# Reshaping a minibinder for an Autobranchia lectin

Our target was a lectin from Autobranchia, or possibly one domain of it: MATFVIKHKSGGKFLHHLKGQSNPGNDTNLVLYEGTHDQTHFVFDIEDDHWGYIRHVASGKVIHPYGGSLNPGNNTELVLHQDRHGGALLCIDSVNNAIRHNGGKFVHSNGGGKNKIQTV

We started from this 73-residue minibinder: KKKRIKVSKELDPLGLIIEVEFPGFDSKAELEKYKEKNKNNKFIQEFVKALLEAYELFDFDDDEDEVEIKIKN

Picture the site as a strand waiting for a neighbour. The binder's second strand lay alongside it, hydrogen-bonding to the backbone of target Thr3, Val5, Lys7 and Lys9. Nearby, binder side chains met a hydrophobic patch that included target Phe4, Ile6 and Ile92, while a binder loop reached target Asn97 and His108.

Every structure and change in binding here was computed, not measured. Each candidate was built on, and compared with, the best design so far, which I'll call the working design.

## p.Leu11Ala and p.Pro23Leu

Binder Leu11, in the first strand, nestled against target Ile92, Asn97, Ala98 and Ile99, while Pro23, in a binder loop, grazed target Met1 and Ala2. By prediction, this candidate should bind far less tightly than the starting design. No reliable binding arrangement emerged. Shrinking the leucine may have removed an anchor, but we cannot separate the two mutations.

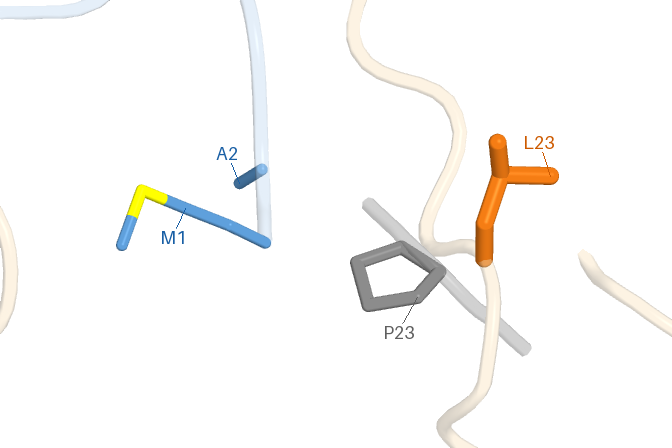
The p.Pro23Leu variant is overlaid on the earlier pose, with the old side chain gray, the new one orange, and target Met1 and Ala2 blue. Each close-up shows one of several predicted models, with close polar atoms joined by dashes; the discussion ignores those that don't recur across predictions.

## p.Ile17Asp

Binder Ile17, in the second strand, paired with the backbone of target Lys7 and leaned on Lys7 and Lys9. The predicted effect of aspartate? A far looser hold. The binder could no longer be placed with confidence. Nearby lysines might seem to invite an acid, but aspartate is poor at forming strands and plausibly disrupted the pairing.

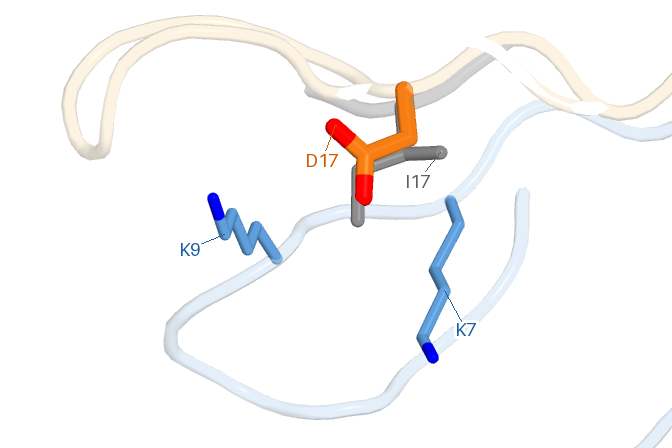
Here is p.Ile17Asp beside target Lys7 and Lys9.

## p.Pro13Gly and p.Leu14Ser

In the loop between these binder strands, Pro13 had no lasting partner and Leu14 rested on target His108. Together, the mutations probably left the binder holding more tightly, according to the prediction, and this became the working design.

Gly13 now hydrogen-bonded to target Asn97 and His108. Ser14 touched target Ala98 and bonded to the backbones of Ile99, Val107 and Ser109. Elsewhere, binder Asp12 gained a salt bridge to target Lys9, and binder Leu16 reached target Ile117. A more flexible loop may have settled closer, though neither mutation can take the credit alone.

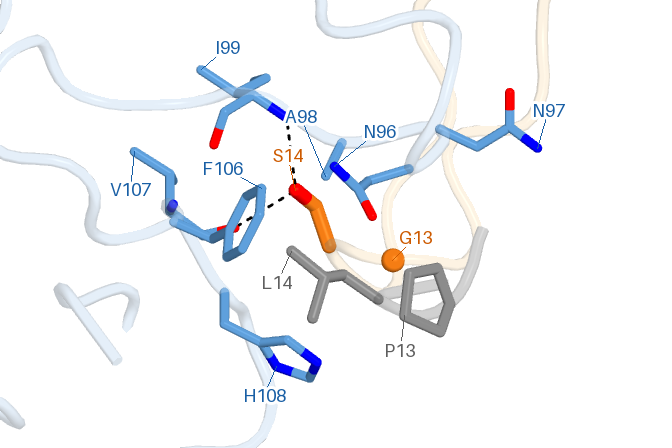
The mutations p.Pro13Gly and p.Leu14Ser appear with target Asn97, Ala98, Ile99, Val107 and His108.

## p.Lys42Arg

On the binder's second helix, Lys42 formed a salt bridge with target Asp49 and contacted His50. With arginine, predicted affinity was maintained, so lysine stayed. The bridge survived without the histidine contact, suggesting that either positive side chain would serve.

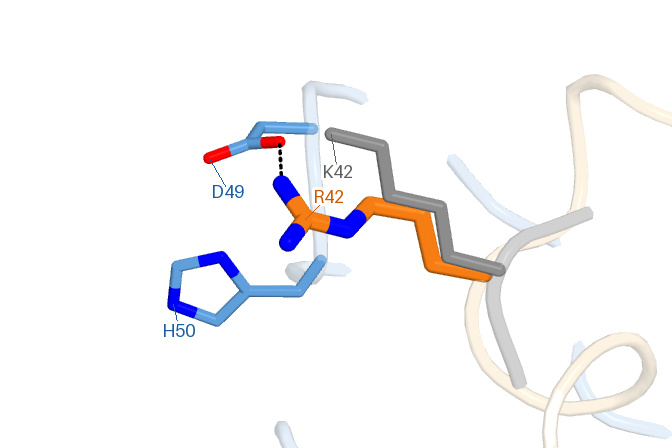
This view shows p.Lys42Arg with target Asp49 and His50.

## p.Ile17Thr

Now back to binder Ile17, lying against target Lys7 and Lys9. For threonine, the computed change in binding was essentially none, and isoleucine remained. The backbone bond persisted, although the packing disappeared, as did binder Glu10's salt bridge to target Lys9. Unlike aspartate, threonine shares isoleucine's strand-friendly branching, which may have mattered more than those contacts.

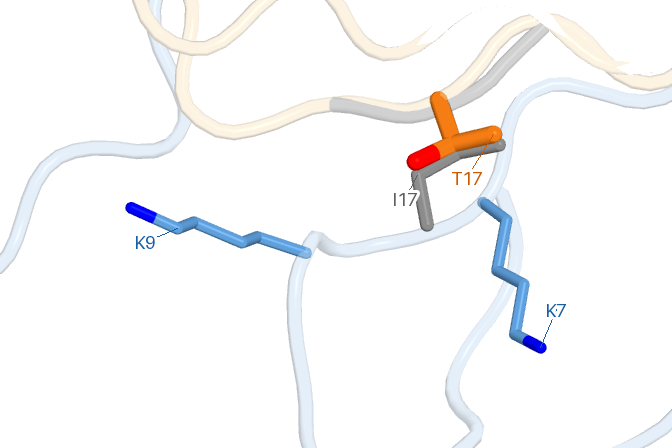
Target Lys7 and Lys9 are drawn around p.Ile17Thr.

## p.Glu19Tyr and p.Val20Ile

Further along that binder strand, Glu19 paired with and touched target Val5, while Val20 met target Phe4. This candidate was expected to bind less tightly than the working design and was dropped. Tyrosine added contact with target Lys7, and isoleucine still met Phe4. The contacts explained neither the decline nor which mutation caused it.

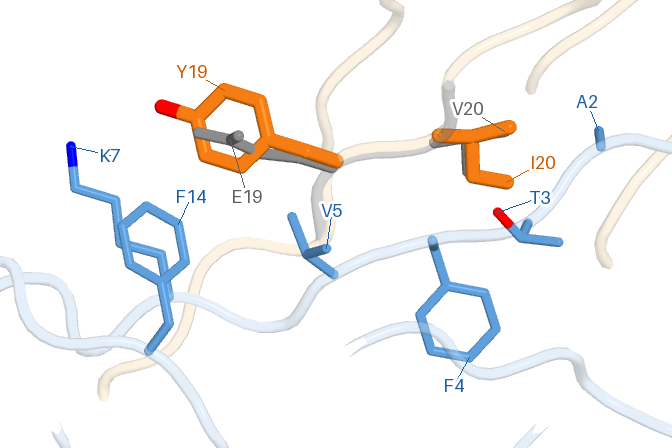
Here are p.Glu19Tyr and p.Val20Ile near target Phe4, Val5 and Lys7.

## p.Asp12Pro

Asp12, in the binder's loop, made a salt bridge to target Lys9 and a backbone bond to Asn97. And the modelled hold with proline? Neither tighter nor looser, so aspartate stayed. Proline gave up both interactions and rested against target Asn97, perhaps compensating by stiffening the loop.

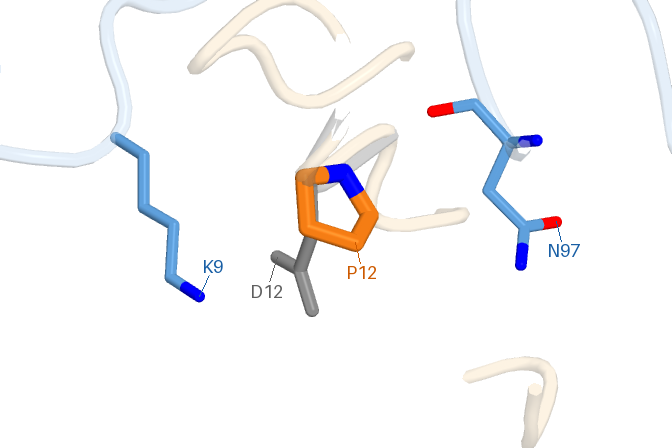
The mutation p.Asp12Pro is shown with target Lys9 and Asn97.

## p.Ser14Phe

In the same loop, binder Ser14 touched target Ala98 and hydrogen-bonded to Ile99, Val107 and Ser109. Phenylalanine probably left predicted binding about as tight, and serine was kept. The ring instead lay against target Ala98, Phe106, His108 and Val120, while neighbouring contacts shifted. Apparently, hydrophobic packing could stand in for serine's hydrogen bonds.

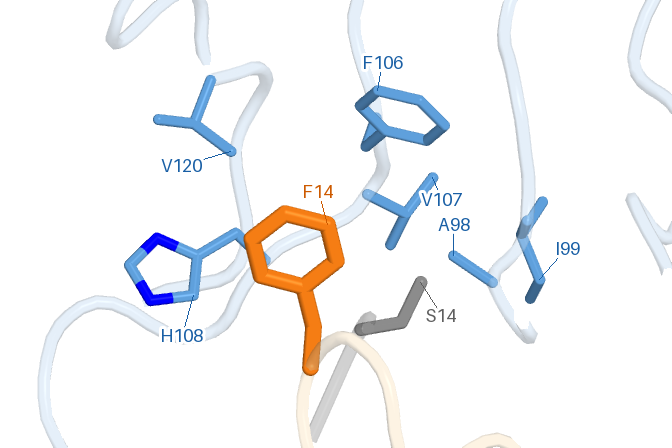
Here p.Ser14Phe sits among target Ala98, Phe106, His108 and Val120.

## p.Asn38Arg

Asn38, on the binder's first helix, only brushed target Met1. The arginine candidate's computed affinity held roughly level, and it was not adopted. Arginine found no consistent partner, and gains and losses elsewhere may have cancelled out.

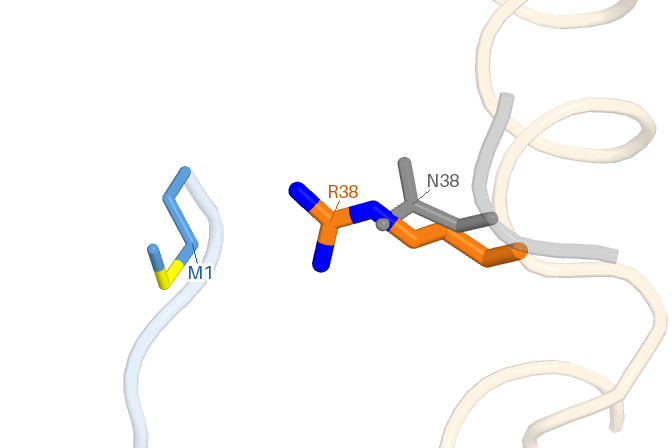
Target Met1 is drawn with p.Asn38Arg.

## p.Asn38Ile

The same binder asparagine, at the fringe of target Met1, was next replaced by isoleucine. The prediction registered a decrease in binding, so asparagine remained. Isoleucine did make closer contact with that methionine, but it suits helices less well than arginine, and this position may have preferred a polar residue.

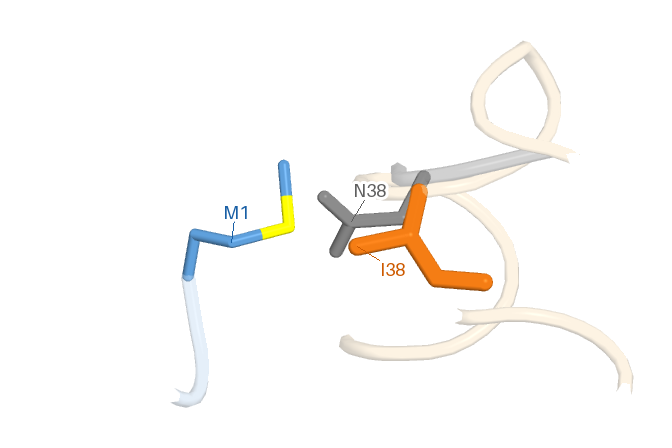
This view shows p.Asn38Ile beside target Met1.

## p.Leu11Glu and p.Val20Ala

Recall that binder Leu11 sat against target Ile92 and Ile99, and binder Val20 against target Phe4. This candidate should, by computation, bind far less tightly than the working design. No trustworthy complex was found. Placing a charge against hydrophobic residues is usually costly, and so is trimming away packing; either could have been responsible.

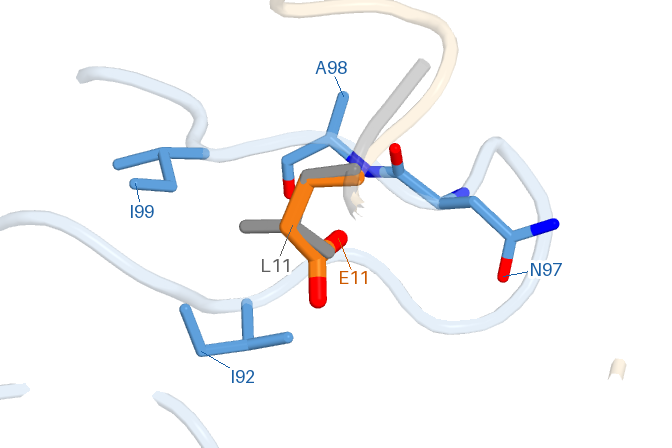
The mutation p.Leu11Glu appears with target Ile92, Asn97, Ala98 and Ile99.

## p.Asp12His and p.Ile18Trp

Binder Asp12 engaged target Lys9 and Asn97, while Ile18, in the binder's second strand, touched target Phe4. The predicted effect on the hold? Far looser, and the pair was discarded.

Histidine kept the backbone bond but lost the salt bridge. Tryptophan reached target Phe4, Ile6, Ile54 and Ile92, while binder Ser14 lost its bonds to target Ile99 and Val107. Since proline had shed that salt bridge harmlessly, I suspect tryptophan's bulk, though it was never tried alone.

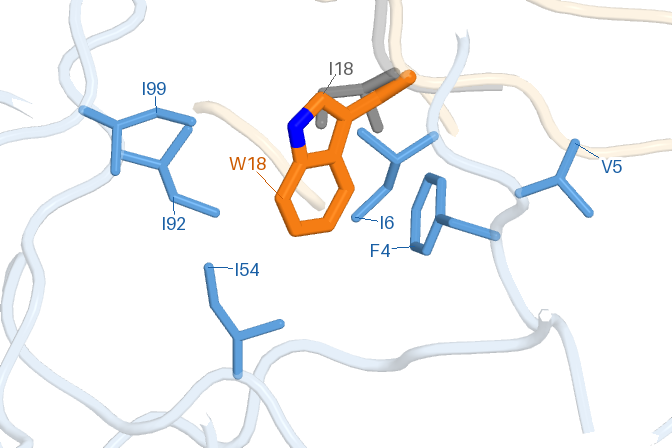
Here is p.Ile18Trp among target Phe4, Ile6, Ile54 and Ile92.

## p.Ile44Phe

Ile44, on the binder's second helix, leaned against target Met1. Phenylalanine probably left the modelled binding weaker, so isoleucine stayed. The ring contacted target Ala2 instead, and may have fitted this corner awkwardly.

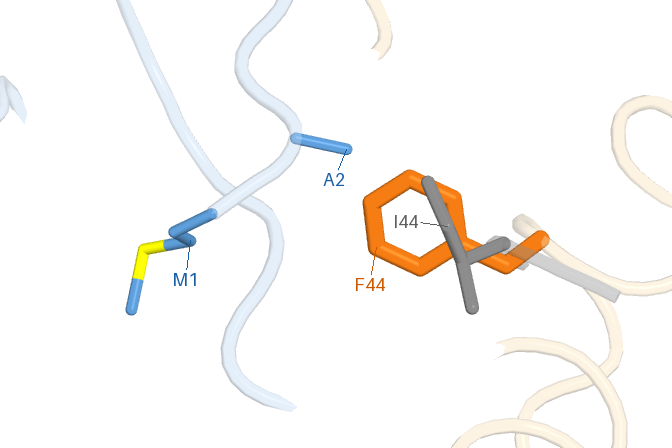
Target Met1 and Ala2 are shown with p.Ile44Phe.

## p.Glu19Asp

Binder Glu19 met target Val5 through both backbone pairing and packing. With the shorter acid, predicted affinity was preserved, and the working design stood. Both contacts persisted, and binder Ile18 picked up target Ile6. Glutamate's extra length seemed dispensable, and aspartate was better tolerated here than at binder position 17.

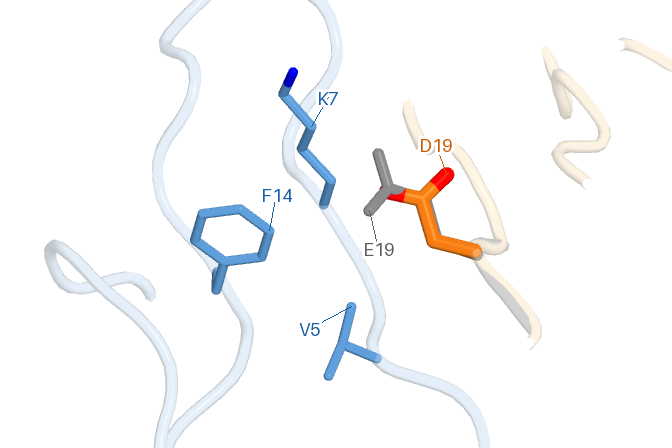
This view shows p.Glu19Asp with target Val5, Lys7 and Phe14.

## p.Glu21Phe

Glu21, toward the end of the binder's second strand, offered a backbone bond to target Thr3. For phenylalanine, the computed change in binding was an increase, making this the working design. The bond remained, the ring settled against target Val5 and His41, and binder Ile18 gained contact with target Ile6. The ring likely covered surface that glutamate had left unused.

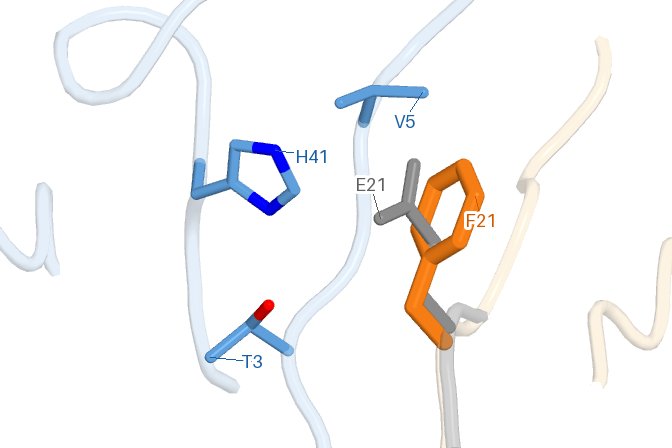
Here is p.Glu21Phe beside target Thr3, Val5 and His41.

## p.Ile18Met

Binder Ile18 now rested on target Phe4 and Ile6. The methionine candidate was expected to bind less tightly than the working design and was set aside. It kept target Phe4 but exchanged Ile6 for Ile92. Compact, branched isoleucine may have suited this space better than either methionine or tryptophan.

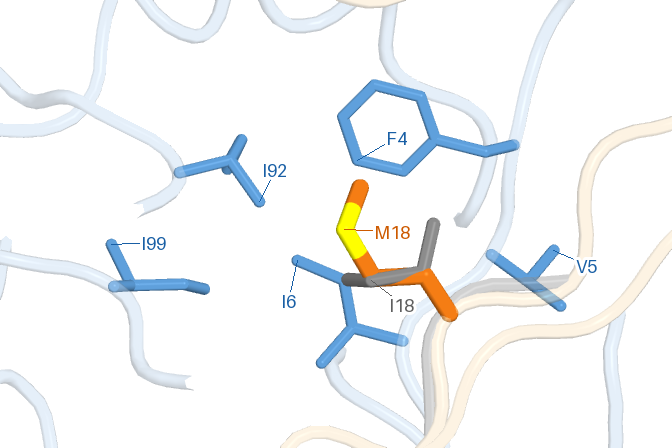
The mutation p.Ile18Met appears with target Phe4, Ile6 and Ile92.

## What this lectin asks of a binder

The best design overall carried p.Pro13Gly, p.Leu14Ser and p.Glu21Phe: KKKRIKVSKELDGSGLIIEVFFPGFDSKAELEKYKEKNKNNKFIQEFVKALLEAYELFDFDDDEDEVEIKIKN

It was predicted to bind far better than the starting design, with a confidently modelled interface.

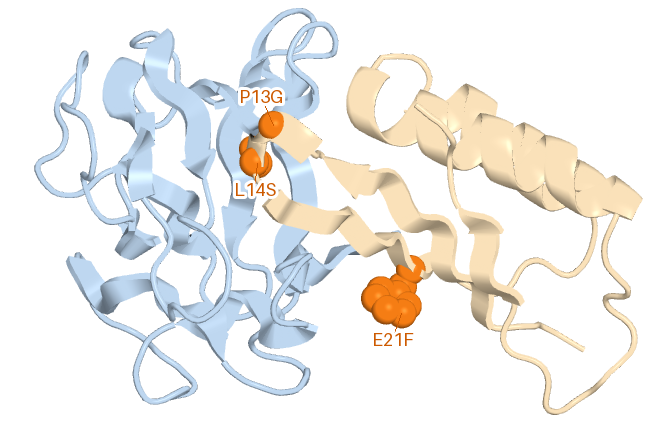
The whole final complex shows the target in pale blue, the binder in pale orange, and the side chains changed from the start as orange spheres.

So what should you take home? The predictions favored a binder strand paired along target Thr3 to Lys9, with branched isoleucine or threonine at binder position 17. They favored keeping binder Leu11, Ile18 and Val20, all moderately sized and hydrophobic, against the patch around target Phe4 and Ile92. Binder Phe43 joined that patch but was never varied.

They also favored an aromatic ring at binder position 21, and glycine at 13 together with either hydrogen-bonding serine or well-packed phenylalanine at 14. Opposite target Asp49, lysine and arginine served about equally at binder position 42.

On the binder, the predictions argued against aspartate at 17, methionine at 18, isoleucine at 38 and phenylalanine at 44. Paired mutations also cast doubt on a small or charged residue at 11 and tryptophan at 18. Several of those candidates gained contacts and still lost predicted affinity, so ask how well a side chain fits as well as what it touches.